User: What surface does this 88-residue minibinder cover on its target, a DUF2089 domain-containing protein from Bacillota?

Target: MSEWLENLADEDKVFIKRLVMNSGSLKKLSNEYNVSYPTIRLRIDKLIQKIQLVEGENNNFKSKIMQLVIDGKITLDVAYQIINFYDVERK

Starting binder: DDDAELAAKLRKLRRYIKRARALMRRVFRSKGPISPKLKAKAIAAVKEVEDLIEEILDAIDDDMEELINELRSYWKAFSFFELWLESQ

Backbone model:
């Protein structure tokens, strides 16, 4: 069952198809969408986050760590280190 | 002159981040379901941060690695907030 795929918007599905049709070339994809290379990188980053959210990969934990950032108790850099340690430990 | 324009955009980004942080603080301190008005305000503010970061990234040279990495780091945080808010 492709729960993550079914939960994606149609535009995200088209984006994935185009990425595959271009053999993973982000440069070709940026030309097709008429956007800069950094913009395509961010779109990939957002797609990854969408998939992670659907798969339930500790979104509650991540939200609690990010609350500490919002409250000023830790820096964003520290938050990312904590989240990364957690992700690596589970693999 | 390009430096002055970038500095202005970075100052604007700091203001946008401050506003988005304030709204997210209110969201996280909500005891029950987030009010639809607050949720909509927070999503809009978070998206404005993302959009401005994208604009800045399109305007700077690829060799500005530290700035690029810092902007992507902030972008990922606010993108996470947007997606999390939409799931609430």
């Amino acid at each position: 069952m492709s729960e993550w795929l079914e939960n994606l918007a149609d535009e995200d599905k088209v984006f994935i198809k185009r990425l595959v049709m271009n053999s993973g070339s982000l440069k070709k994809l940026s030309n097709e969408y008429n956007v800069s290379y950094p913009t395509i990188r961010l779109r990939i980053d957002k797609l990854i986050q969408k998939i992670q959210l659907v798969e339930g990969e500790n979104n509650n934990f991540k939200s609690k760590i990010m609350q500490l950032v919002i409250d000023g108790k830790i820096t964003l850099d520290v938050a990312y280190q904590i989240i990364n340690f957690y992700d690596v430990e589970r693999k | 002159d390009d430096d002055a324009e970038l500095a202005a955009k970075l100052r604007k980004l700091r203001r946008y981040i401050k506003r988005a942080r304030a709204l997210m603080r209110r969201v996280f301190r909500s005891k029950g379901p987030i009010s639809p008005k607050l949720k909509a305000k927070a999503i809009a503010a978070v998206k404005e941060v993302e959009d401005l970061i994208e604009e800045i990234l399109d305007a700077i040279d690829d060799d500005m690695e530290e700035l690029i990495n810092e902007l992507r780091s902030y972008w990922k945080a606010f993108s996470f907030f947007e997606l999390w808010l939409e799931s609430q």

Reply: It covers a mostly helical surface in two parts. One stretch runs from target S36 to L53, mixing L42 with charged residues such as D45 and K46. The other includes the nonpolar M66, I70 and L76. Binder helix 1 lies against target I70, helix 2 meets the first stretch, and helix 3 spans both. All structures and binding effects here are computed, with no binder made or tested.

User: Each candidate puts substitutions into the parent, the best binder so far. What does R21N+F81M do?

Reply: It is a large predicted loss, with no reliable binding pose. In the parent, R21 in helix 1 hydrogen-bonds to the backbone of target V69 and I70, while F81 in helix 3 rests on target M66 and I70. Asparagine's shorter reach or the missing ring could be responsible.

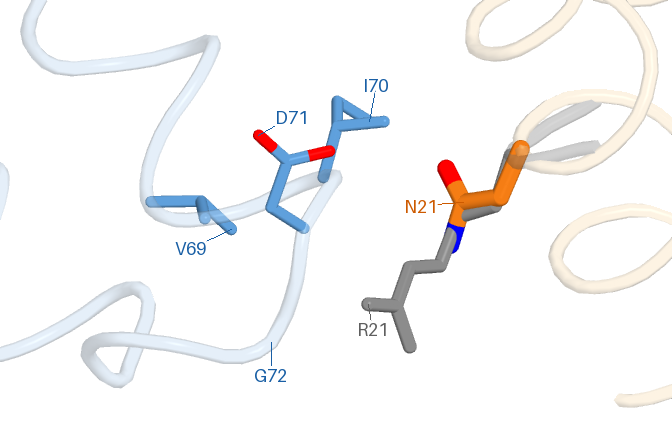
R21N overlaid on the parent's pose near target V69 and I70, with the old side chain gray, the new one orange and target residues blue. Here and below, any dashes link polar atoms that lie close in one sampled model; the text follows the consensus of the predictions, so the two can differ.

User: And F80P, in helix 3?

Reply: Predicted affinity decreases sharply, and the binder has no credible placement. Its F80 ordinarily lies against target K62, S63 and M66. Proline removes that broad surface and probably distorts the helix too.

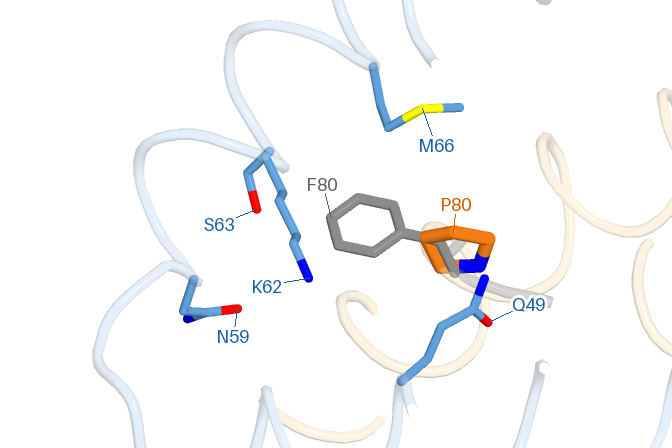
F80P with target K62, S63 and M66.

User: How does R72H+E82Y fare?

Reply: It comes out far behind in the prediction. On helix 3, H72 still touches target L42, but a hydrogen bond replaces the salt bridge to target D45. Y82 gives up the bridge to target K46, which binder L83 also stops touching. Losing both charge pairs plausibly explains the result.

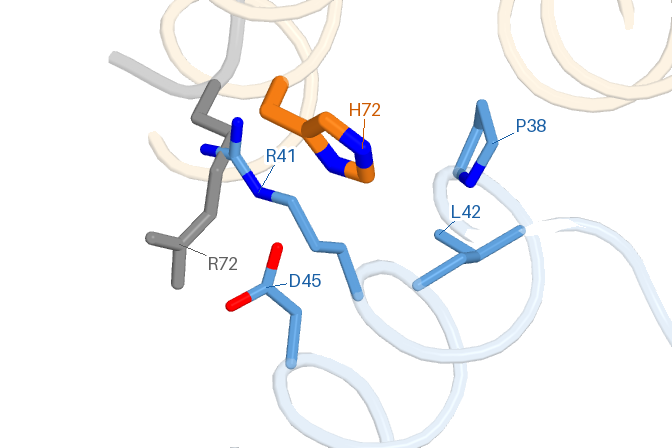
R72H with target R41, L42 and D45.

User: What about E82R+L83F?

Reply: The calculation disfavors it. R82 makes no lasting contact, and position 83 shifts from target K46, Q49 and K50 to L53 and N58. Binder E50 also loses its bridge to target K46, though binder E54 forms one. Arginine beside a lysine may be costly, but the ring could contribute as well.

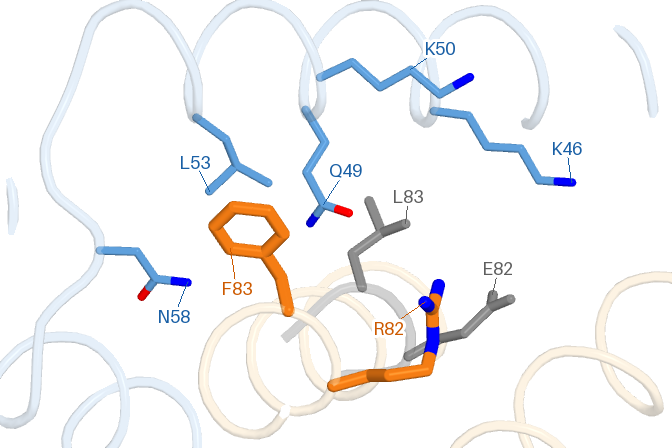
E82R+L83F with target K46, Q49, K50, L53 and N58.

User: What happens with E48K, in helix 2?

Reply: Predicted affinity is essentially unchanged. Neither side chain keeps contact with the target, which probably explains why reversing the charge is tolerated. The parent retains E48.

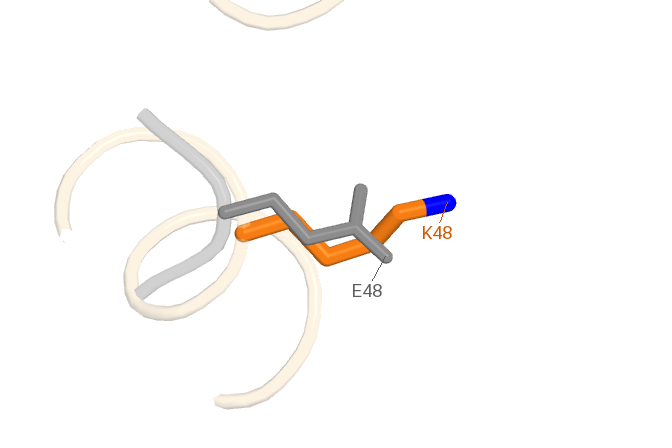
E48K, with no target residue close enough to draw.

User: And the loop substitution S30T?

Reply: The predicted effect is neutral. Threonine adds a methyl group where neither residue engages the target, and it is not carried forward.

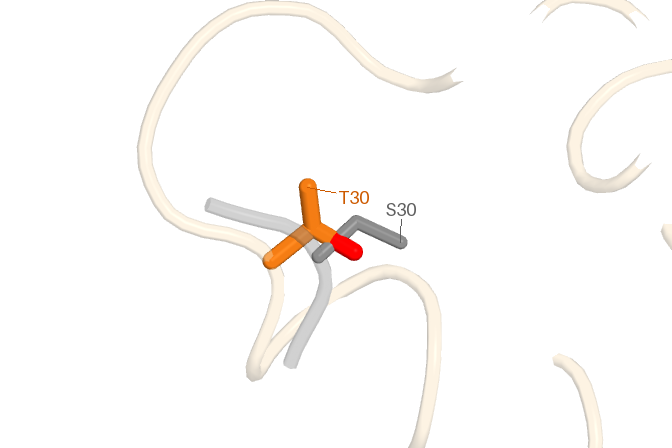
S30T, with no target residue within drawing range.

User: What does R21L+M24V do in helix 1?

Reply: The calculation strongly disfavors it and finds no dependable pose. Both original residues touch target I70. Leucine, however, cannot supply arginine's side-chain hydrogen bonds, and valine is shorter than methionine and less suited to helices. Either could matter.

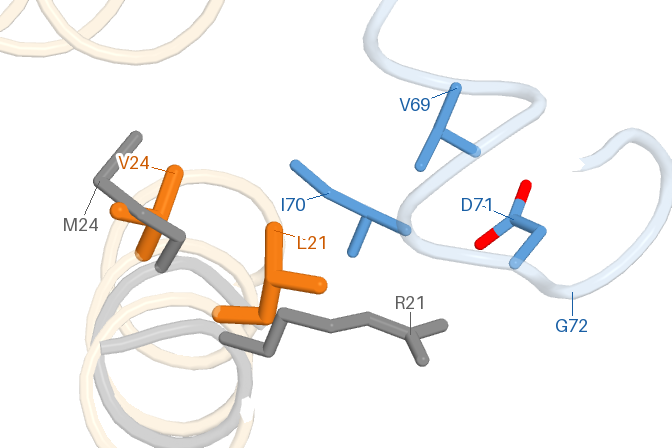
R21L+M24V with target V69, I70 and D71.

User: How about F80K?

Reply: This is a large predicted loss, again without a convincing pose. Lysine suits a helix, so the proline result may reflect more than backbone strain. Both remove the ring from target M66, and lysine also brings positive charge toward target K62.

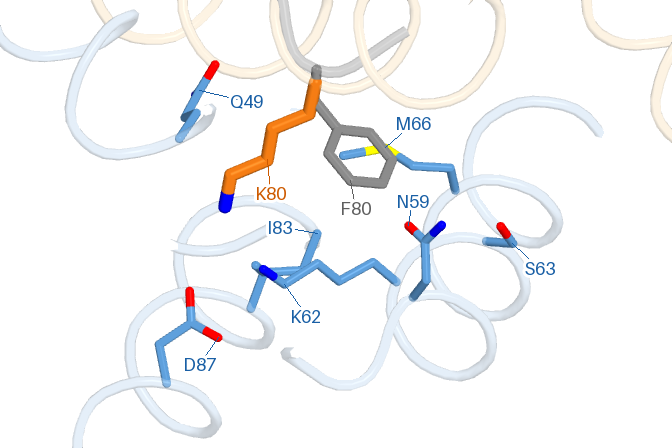
F80K with target K62, S63 and M66.

User: What is the effect of E50K, in helix 2?

Reply: Predicted affinity decreases. Binder E50 and E82 both lose their salt bridges to target K46, and the new lysine finds no partner. Fresh bridges, from binder E54 to target K46 and binder D62 to target K27, apparently do not compensate. Unlike position 48, this one faces a target charge.

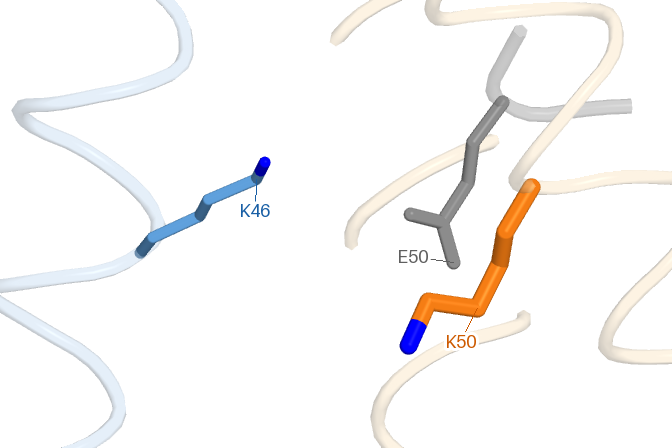
E50K with target K46.

User: And K76I+L83F, in helix 3?

Reply: It comes out behind in the prediction. I76 keeps the contacts with target D45 and Q49 and adds target L76, while F83 trades target Q49 for L53. Farther away, binder R25 and F28 let go of target I70, which may be the cost. Both candidates containing F83 fall behind, but neither isolates it.

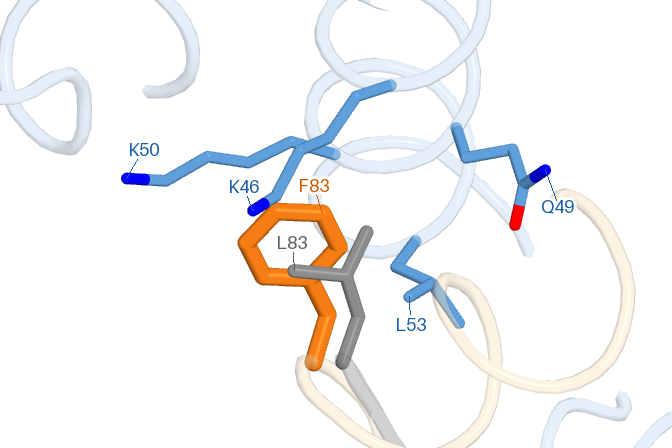
L83F with target K46, Q49, K50 and L53.

User: What about E54L+L83E?

Reply: The predicted effect is strongly negative, with no trustworthy pose. E54 in helix 2 only grazes target L42, whereas binder L83 nestles against target K46, Q49 and K50. Glutamate might seem suited to those lysines, but their hydrocarbon stems may prefer leucine. The change at 54 could also be responsible.

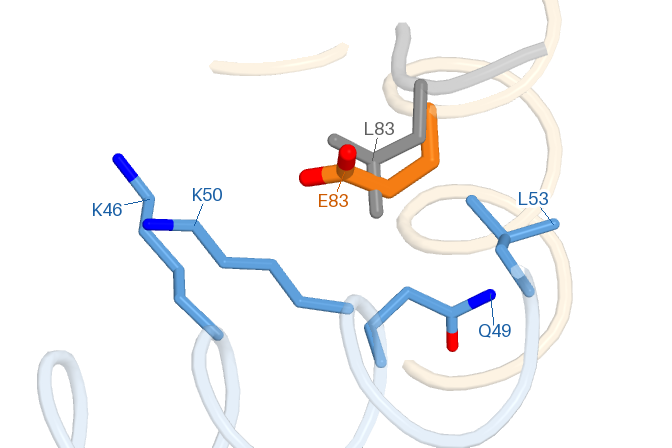
L83E with target K46, Q49 and K50.

User: How does F28K+L57K do?

Reply: It falls far behind in the prediction, and its placement is unresolved. In the parent, F28 in helix 1 covers target Q67 and I70, and L57 in helix 2 covers target L42. Putting charges against both nonpolar patches is probably expensive.

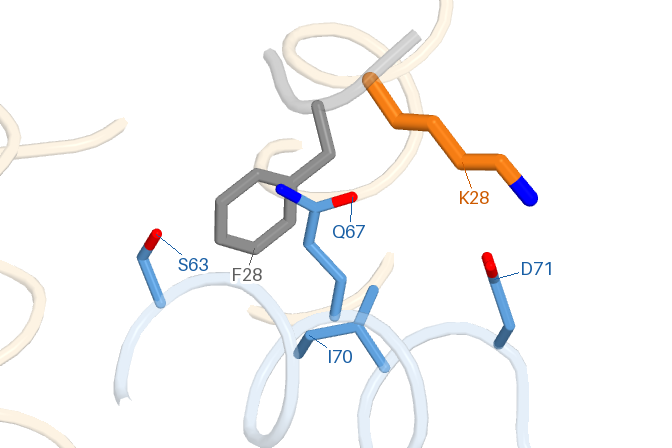
F28K overlaid on the parent's pose near target Q67 and I70.

User: What does W75Y+K76R do in helix 3?

Reply: It gives a predicted gain and becomes the parent. The smaller Y75 keeps target L42 but leaves D45 and K46. R76 retains its contact with target D45 and backbone hydrogen bond to Q49, and also reaches target Y80. Helix 2 gains contacts too: E54 touches target T39 and forms a salt bridge with R43, and L57's backbone hydrogen-bonds to target S36. The binder may be seating better, though neither substitution can be credited alone.

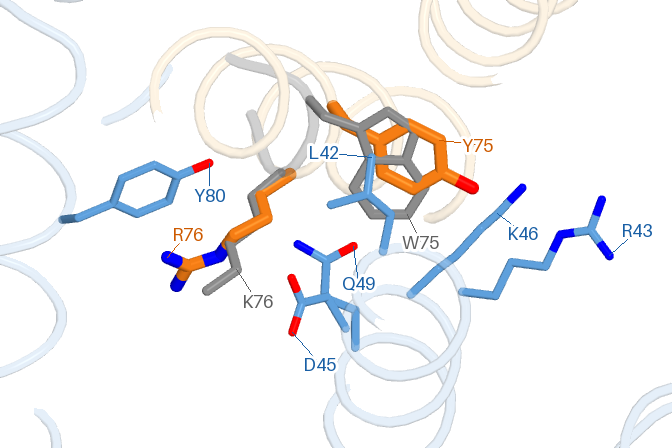
W75Y+K76R with target L42, D45, K46, Q49 and Y80.

User: On that parent, what about F80W?

Reply: Predicted affinity increases, so W80 is carried forward with Y75 and R76. Tryptophan keeps target K62, S63 and M66, and lies against target Q49 where the parent has a backbone hydrogen bond. Taken with proline and lysine, this suggests that the site rewards a broad aromatic surface.

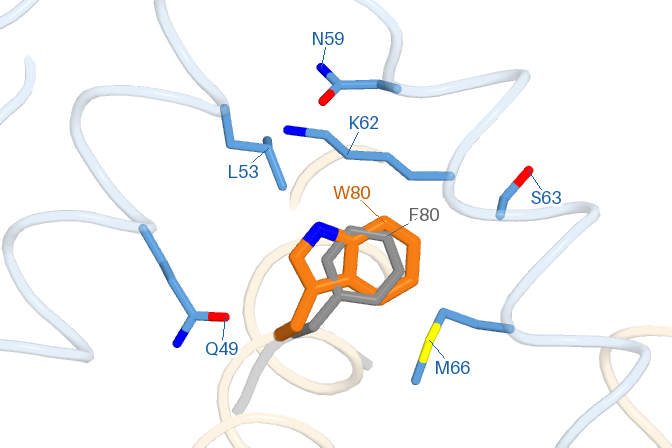
F80W with target Q49, K62, S63 and M66.

User: And S35P+A59S?

Reply: It comes out about level in the prediction, so the parent stays. Binder position 35 is in a loop and 59 is in helix 2, and neither holds a target contact before or after.

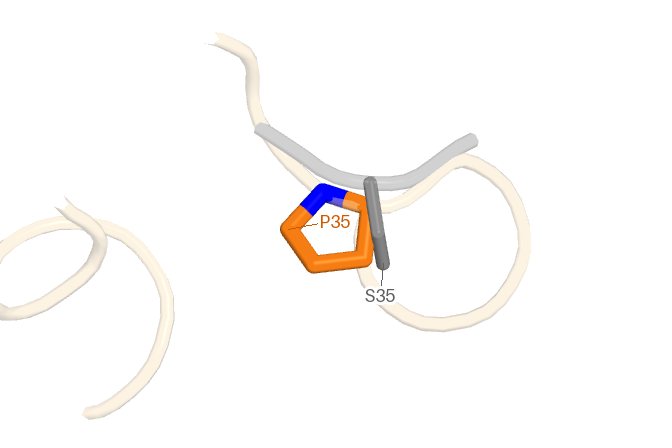
S35P, with no target residue near enough to show.

User: What does L57K do by itself?

Reply: The calculation disfavors it heavily. Lysine still touches target P38 and L42, but the backbone hydrogen bond to target S36 disappears. Binder D58 loses its hold on target V35 and the S36 backbone, and binder D62 leaves target P38. A charge here seems to unsettle this edge, and may also account for some of the F28K+L57K result.

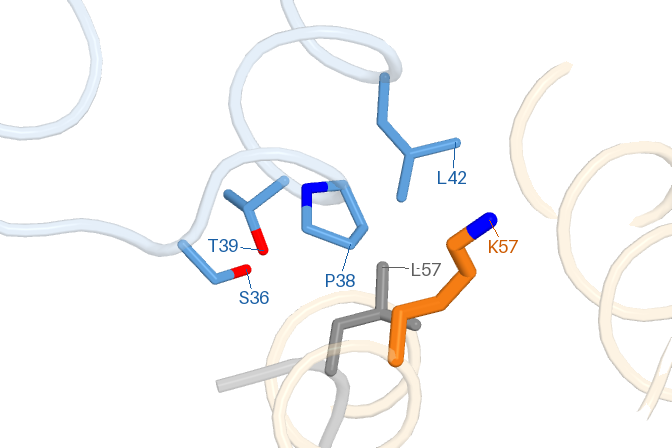
L57K with target S36, P38 and L42.

User: How does A77P fare in helix 3?

Reply: It is a predicted loss. Proline keeps target L76 and adds V69, but the backbone hydrogen bond to target Y80 goes. New contacts elsewhere, including a salt bridge from binder R25 to target D71, seem insufficient. Proline lacks a backbone NH and may strain the helix.

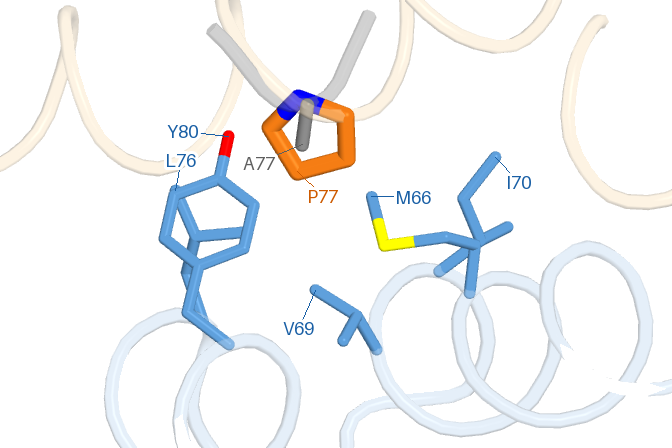
A77P with target V69, L76 and Y80.

User: Which design is best overall, and what does this target want?

Reply: The best carries W75Y+K76R+F80W and comes out far ahead of the start in the prediction, with a confidently modelled interface.

Best binder: DDDAELAAKLRKLRRYIKRARALMRRVFRSKGPISPKLKAKAIAAVKEVEDLIEEILDAIDDDMEELINELRSYYRAFSWFELWLESQ

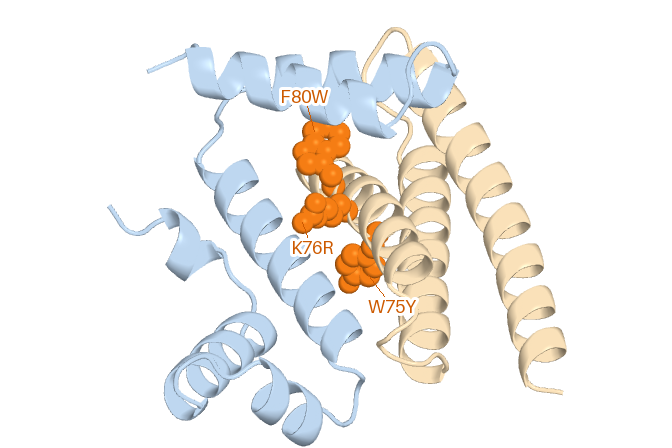
The final complex, with the target pale blue, the binder pale orange and side chains that differ from the start as orange spheres.

The predictions favor a large aromatic at binder position 80, preferably tryptophan, against target Q49, K62, S63 and M66. They also favor leucine at 57 over target P38 and L42, alanine over proline at 77, and Y75 with R76 as a pair.

Around target I70, they support keeping binder R21 for hydrogen bonding and M24, F28 and F81 for nonpolar contact, although these are changed only in pairs. The same caution applies to binder L83, beside target K46, Q49 and K50.

The favored charges complement the target: binder E50 and E82 meet K46, binder E54 meets R43, and binder R72 meets D45, with E50 the only one varied alone. The calculation disfavors lysine at 50, 57 or 80 and proline at 77 or 80, while the substitutions at 30, 35, 48 and 59, away from the interface, make little predicted difference.